# Design review: a minibinder for U-scoloptoxin(11)-Ssd2a

The binder covers a broad surface of the arthropod protein U-scoloptoxin(11)-Ssd2a, where strands and loops mix aromatic and aliphatic side chains with charged ones. All structures and changes in binding described here are computed, not measured.

Target sequence: MFQFCLLILLLAPGRFFSALGKPQETLTVENREGSDSKAIPTCREASFCAFLQKNPIDSNLDVLPTCTCTGGTTCSHSWDPNDGKSITEGNKQFKFCSNVPDTIKHECSAEEKALTGIFEEDKVTKKHLAYYGFLHCICPEHSDYPENSYDGTETVEGDKKITTEYYHCERLKTCKSDDTCHALAIGETKKIYYKDCNCPEGQTCPFELKSAYKTEYKETTDKFTTYSMRCQ

Starting binder, 74 residues: MRKLVDLETKRDEDGDIYYVVYLYDADDLDDPDVYIIDGLIVYYEDDPDGENPVPYSLLNKIIIGSISGVVNLS

Co-folded model of the target and the binder:
Amino acid sequence: MFQFCLLILLLAPGRFFSALGKPQETLTVENREGSDSKAIPTCREASFCAFLQKNPIDSNLDVLPTCTCTGGTTCSHSWDPNDGKSITEGNKQFKFCSNVPDTIKHECSAEEKALTGIFEEDKVTKKHLAYYGFLHCICPEHSDYPENSYDGTETVEGDKKITTEYYHCERLKTCKSDDTCHALAIGETKKIYYKDCNCPEGQTCPFELKSAYKTEYKETTDKFTTYSMRCQ
Amino acid sequence: MRKLVDLETKRDEDGDIYYVVYLYDADDLDDPDVYIIDGLIVYYEDDPDGENPVPYSLLNKIIIGSISGVVNLS
């Protein structure tokens, strides 16, 4: 008898269903509190202000702003390789507040640092304070930024801990005959694109869903169907 | 462990932009780790009070992973 009352309470309106802390299941917009700390930082000289990624299968564009431009400049969030304020690396585009300096308009050599990330945090509270990204050269087509940083540095400046990490270009592996070169997973609310390898010379990775060599449905929460492509 | 990164741009009721980042296990595509980025505020979606702060090393991997679409967390 007592368990039925408890079960009924657990089935009551969702405002009381949060004992596990995971899901306020709805993907609804939440009103978040954040006073002055909501604003992204002002860009440093020559830092990029936004990063764009275009899904090559359906042309969906993702935008990640990193800092706010000043001095009468604005950060474009539109895909435009020819605006003079962008560096394009395949399906990726870095946006700048001003014209791109000639010093970064060269292909990265194997020894060059391609990208520097600077992270600032409050030394005591550990709150994130800023991210600044610096592009030093252009990664060759079909390269990416491996997660393995060089030895980054950590310094303390007043109340801030500053972490600097370096990234170099690394060519993605060449696909073997059975490899998936890229894929698109399509769920009820989300699409996930990923690229695993580069096709060998003379072959291409198909961009059309109907060209998938494998279509795999997964009974997940979002019910993904994955369309996998193979070099041809 | 290889994770697939999905980034979504969202607007709150006031029209202010925030971001949702999903880290999926590439082998399972279920129960992603979910992060909210609202300017300088970064938290796990299921911990809005920030009792378990997102480590800044993970934040860097999330940003780079958003560029690459894939990140290794191990």

At the start, the binder's helix sets I63, I64 and I67 against target Y131, Y167, F51 and Y145. Its first strand meets target L64, I192 and Y194, and a loop pairs with the backbone of target S37 and K38.

All substitutions are in the binder. Each design is built on and compared with the reference, the best design so far, which is initially the starting binder.

## Design 1: K10Y

The binder receives K10Y, and the predicted outcome is a large decline in binding. Binder K10 has no steady contact with the target, and the variant cannot be placed reliably, so contacts do not explain the loss.

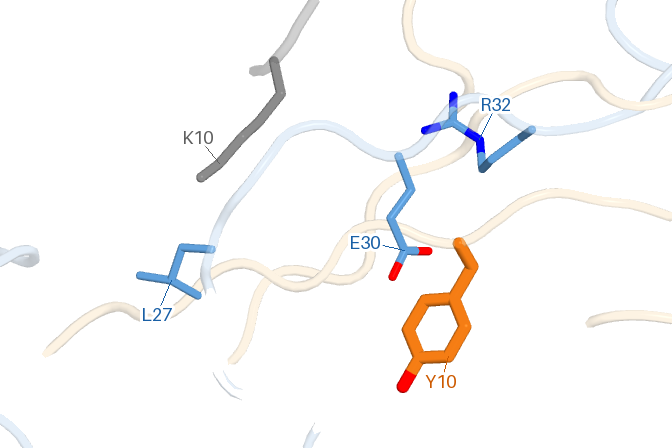
K10Y laid onto the reference pose near target L27, E30 and R32, with the old side chain gray, the new one orange and target residues blue. In every panel, a dashed line is a polar contact in that particular model; only those that persist from model to model count as bonds in the text.

## Design 2: D38T and G39S

The predicted effect of D38T with G39S is a large reduction in binding. In the reference, binder D38 forms a salt bridge with target K38, and binder G39 hydrogen-bonds to that lysine backbone to backbone. Threonine lacks the charge and serine restricts the loop. Either could matter, but the variant's pose is uncertain.

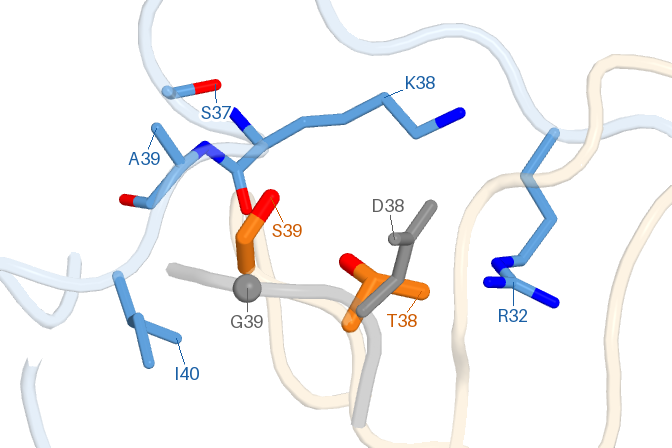
D38T and G39S laid onto the reference pose, with target R32, S37, K38, A39 and I40.

## Design 3: Y22W and D30Q

The binder with Y22W and D30Q is predicted to underperform the reference. Binder Y22 rests against target K190, and binder D30 against target T220. The larger ring or the lost charge may disturb this region, though no dependable pose emerges to show it.

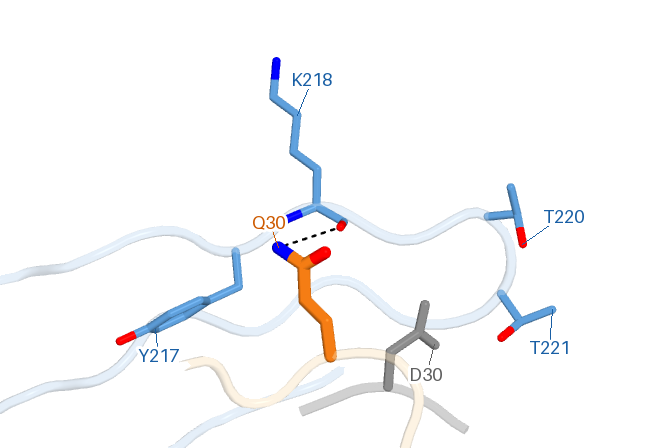
D30Q with target Y217, K218, T220 and T221.

## Design 4: L40D, Y56F and N72D

L40D, Y56F and N72D are made together, and computed binding falls sharply. In the reference, binder L40 lies against target S37 and L129, Y56 meets target E121, and N72 grazes target E147. The variant adds negative charge and removes a hydroxyl, but its placement is unresolved and no single cause can be assigned.

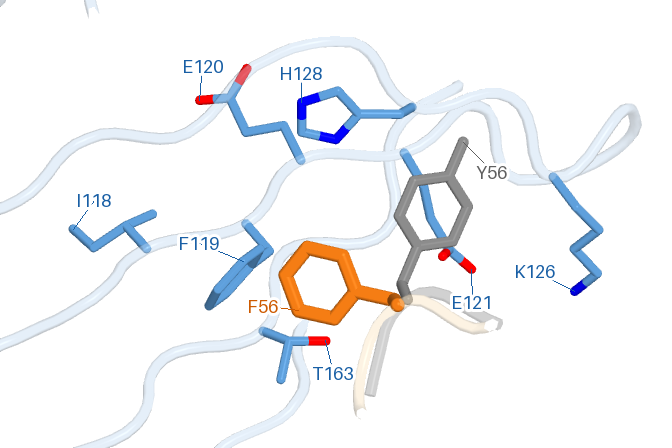
Y56F laid onto the reference pose, with target F119, E120, E121, H128 and T163.

## Design 5: E8K, D28E and D30T

The effect of E8K, D28E and D30T on modelled binding is a large reduction. Binder E8 lightly touches target T189 and K190, D28 brushes target K218 and T220, and D30 sits on T220. A new lysine near target K190 could be repelled, but the model offers no trustworthy pose to check this.

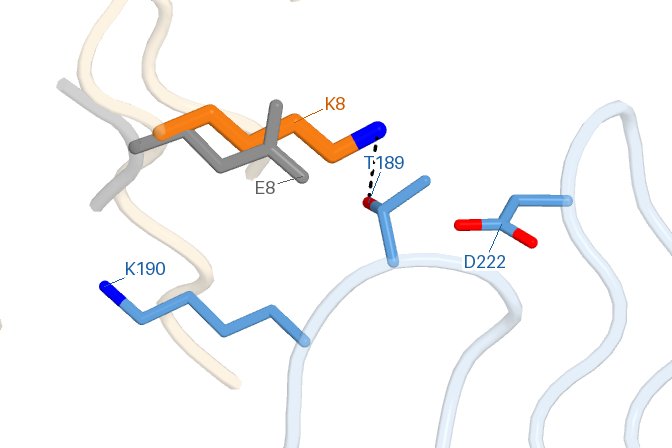
E8K with target T189, K190 and D222.

## Design 6: D6E

The binder with D6E is predicted to outbind the reference. Binder D6 sits close to the like charge of target D62, whereas E6 only grazes target I192, so the longer side chain probably relieves repulsion. The pose shifts: binder I67 gains target F94 and A26 gains target Y194, while Y24 leaves target K190 and F224. This design becomes the reference.

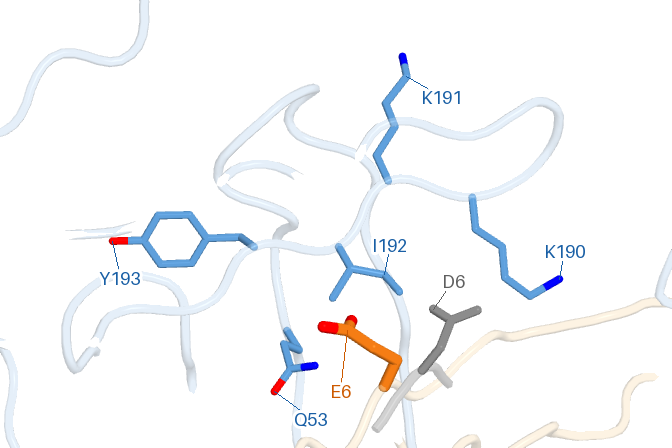
D6E with target Q53, K190, K191, I192 and Y193.

## Design 7: Y19S, L40N and N72D

Y19S, L40N and N72D are introduced, and the predicted outcome is a large improvement. Binder Y19 lies across target V63, L64 and P65; the small serine instead hydrogen-bonds to the V63 backbone. Binder L40 rests on target A39, I40, P41 and L129. Asparagine keeps the I40 contact and hydrogen-bonds to target H128 and the backbones of K38 and L129. Binder D72 loses the asparagine's faint contacts with target E147 and N148.

Polar groups that suit exposed backbone plausibly explain the gain, although the pose moves and no substitution is isolated. All three pass into the new reference.

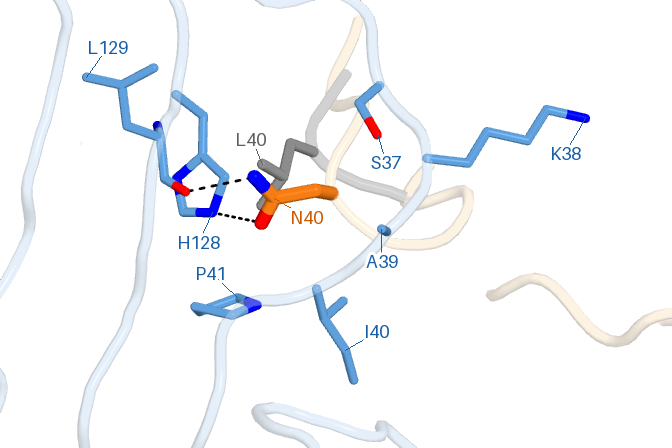
L40N with target S37, K38, A39, I40, P41, H128 and L129.

## Design 8: I37Q

The predicted effect of I37Q is a reduction in binding. Both side chains touch target L64, but a polar amide is probably a poorer partner for leucine. In the shifted pose, binder N40 also loses its hold on target K38, I40 and H128.

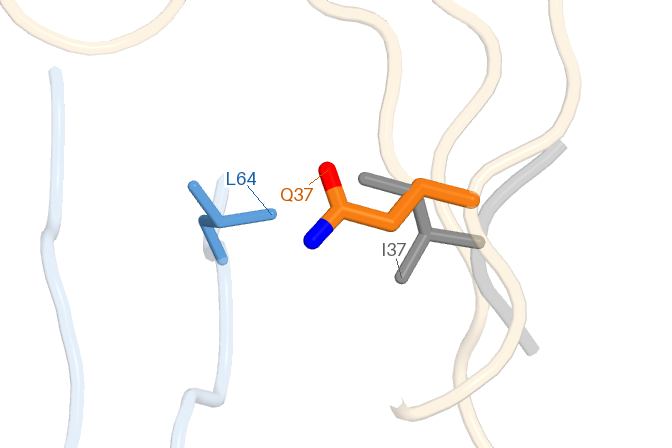
I37Q beside target L64.

## Design 9: K61N

The binder with K61N outbinds the reference in the prediction. Binder K61 forms a salt bridge with target E147, while asparagine has no steady partner, so the local contacts do not explain the gain. It may come from the altered pose, in which binder L7 meets target L64, Y22 hydrogen-bonds to target K190 and I63 reaches target F119. Binder N40 gives up target I40 and H128. K61N joins the reference.

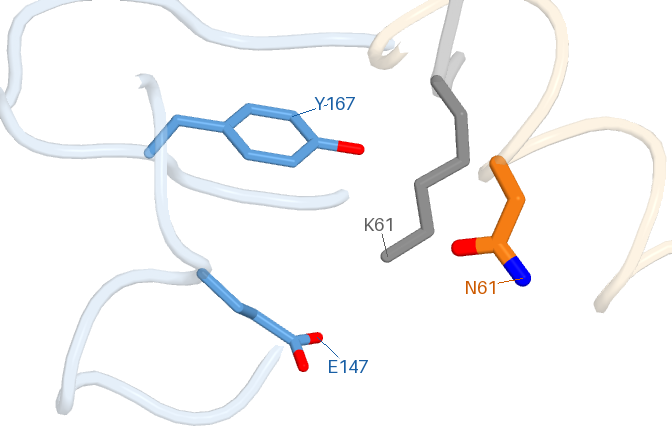
K61N with target E147 and Y167.

## Design 10: T9H

With T9H, the computed outcome is a steep decline in binding. Binder T9 touches target D62, bonds to it through its own backbone, and hydrogen-bonds to the target V63 backbone. Histidine keeps the D62 contacts but merely leans on V63. Binder S19 also loses its bond to V63, and L7 leaves target F51 and L64, suggesting that the ring is too bulky for this strand edge.

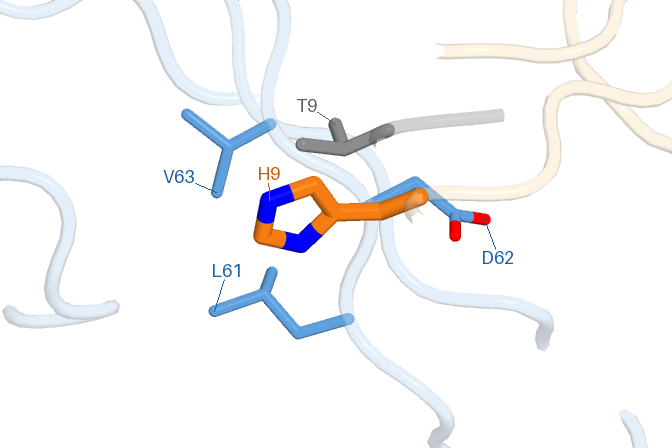
T9H with target L61, D62 and V63.

## Design 11: D14N, D30F and V70D

The combined effect of D14N, D30F and V70D is a predicted reduction in binding. Binder residues 14 and 70 lose marginal contacts with target R32 and D144 respectively, while F30 stays on target T220. An aspartate near target D144 may be unwelcome. The pose also shifts, taking binder L7 off target L64 and I63 off target F119, so the cause remains open.

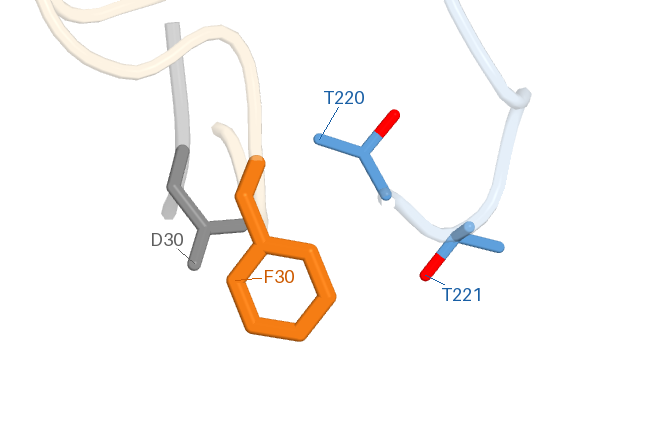
D30F with target T220 and T221.

## Design 12: D16T, S19R and L29Q

The binder with D16T, S19R and L29Q is predicted to fall far short of the reference. Its pose is unreliable, but each substitution threatens a contact: binder D16's salt bridge with target R32, S19's hydrogen bond to the target V63 backbone, and L29's nonpolar contact with target F224.

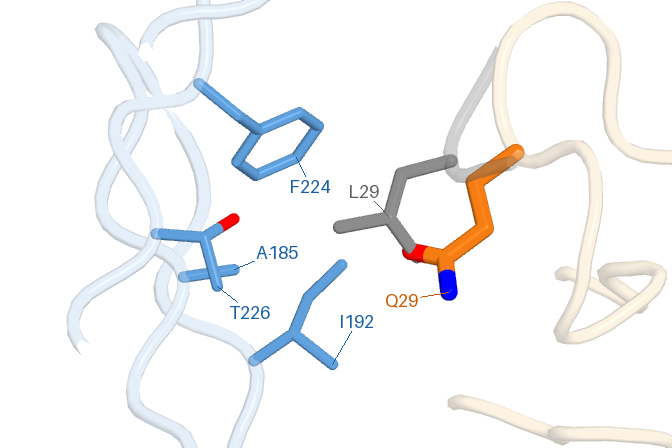
L29Q laid onto the reference pose, with target A185, I192, F224 and T226.

## Design 13: I41D

I41D is made, and predicted binding stays about the same. Binder I41 lies against target K38, and aspartate replaces this with a salt bridge. Lysine offers both a hydrocarbon stem and a charged tip, so the two arrangements may be worth about as much. The reference keeps I41.

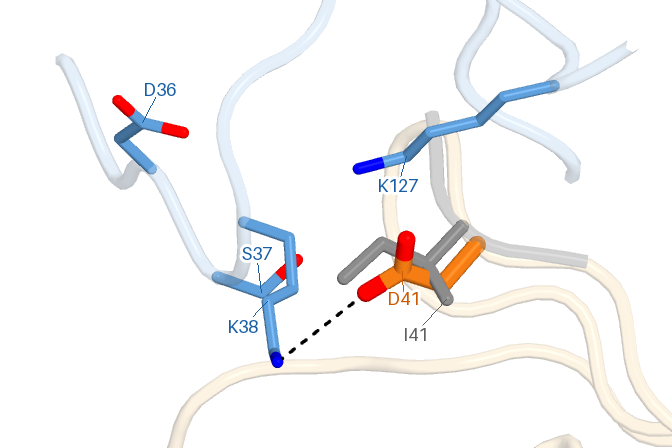
I41D with target D36, S37, K38 and K127.

## Design 14: G39N

The modelled effect of G39N is weaker binding. Binder G39 only skims target K38 and I40, while asparagine bonds to the K38 backbone and rests on I40. However, the pose changes, and binder N40 loses its bond to target L129 and V42 leaves target H128. The loop may need glycine's flexibility, which would also fit the result with G39S in design 2.

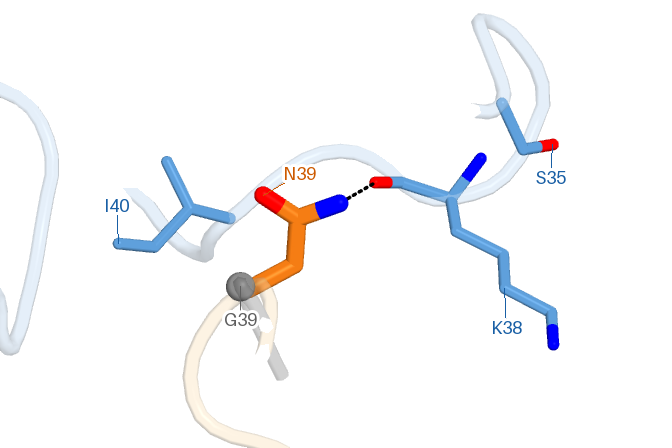
G39N with target S35, K38 and I40.

## Design 15: L4M

The binder with L4M is expected to underperform the reference. Methionine keeps leucine's contact with target Y194 and adds target I192. Yet binder L7 comes off target F51 and L64, and E8 loses a salt bridge with target K190. The longer side chain may gain locally by displacing the rest of the strand.

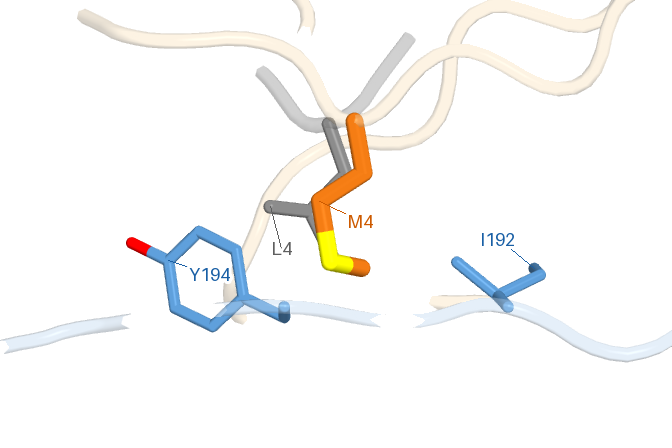
L4M with target I192 and Y194.

## Design 16: L29A and Y56F

L29A and Y56F are made together, and the predicted outcome is a decline. Alanine still touches target F224, though it has less surface to offer. Binder F56 keeps the ring contacts with target F119 and T163 but loses tyrosine's hydrogen bond to target E165. Either loss could contribute.

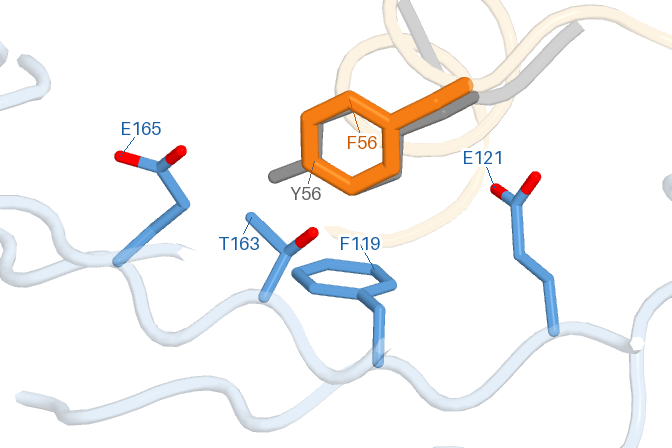
Y56F with target F119, E121, T163 and E165.

## Design 17: D49L and N60E

The predicted effect of D49L with N60E is an improvement in binding. Binder D49 grazes target N31, and leucine has no steady contact. Binder E60 stays against target F119 but exchanges asparagine's hydrogen bond to target Y167 for a like charge near target E165. These changes do not explain the gain. The shifted pose may, since binder I67 gains target F48 and a backbone hydrogen bond to target K92, and N40 regains target I40. Both substitutions are kept.

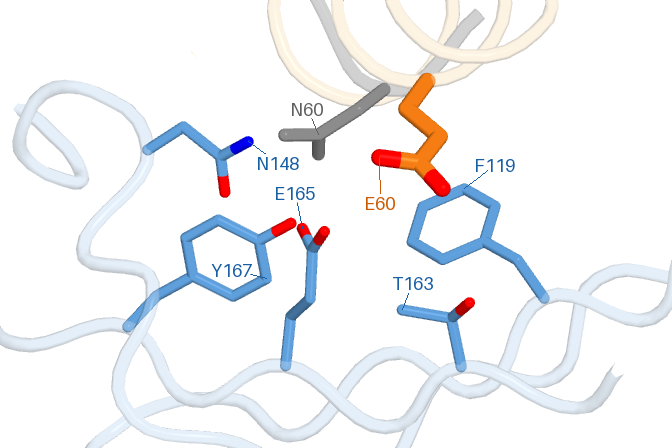
N60E with target F119, N148, T163, E165 and Y167.

## The final binder

Design 17 is the best overall. It carries D6E, Y19S, L40N, D49L, N60E, K61N and N72D, and is predicted to bind far better than the starting binder, with a confidently modelled interface.

Final sequence: MRKLVELETKRDEDGDIYSVVYLYDADDLDDPDVYIIDGNIVYYEDDPLGENPVPYSLLENIIIGSISGVVDLS

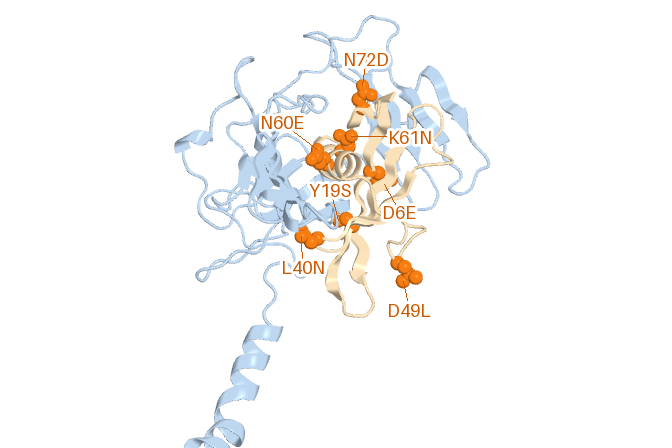
The final complex, with the target pale blue, the binder pale orange and side chains that differ from the start as orange spheres.

## What this target wants

The predictions favor nonpolar side chains on the target's hydrophobic patches. Binder I63, I64 and I67 cover target F48, F51, F94, F119, Y131, Y145 and Y167, although none of these isoleucines is varied here. Single substitutions support isoleucine at binder position 37, against target L64, and leucine at position 4, against target Y194. Evidence from combined substitutions more tentatively favors binder L29 against target F224, Y56 beside target F119, and D30 at target T220.

Along exposed target backbone, the models favor compact hydrogen-bonding residues: binder T9 and S19 at target V63, and N40 at target L129. Only T9 is tested alone. Beside target K38, the favored binder has a salt bridge from D38, glycine at position 39, and either isoleucine or aspartate at position 41.

The predictions argue against bulk at binder position 9, tyrosine at 10, glutamine at 37, replacing G39, and aspartate at 6 near target D62. They also caution against judging a substitution by its own contacts. G39N and L4M add contacts yet weaken predicted binding, while K61N gives up a salt bridge and strengthens it, so the fit of the whole interface is the better guide.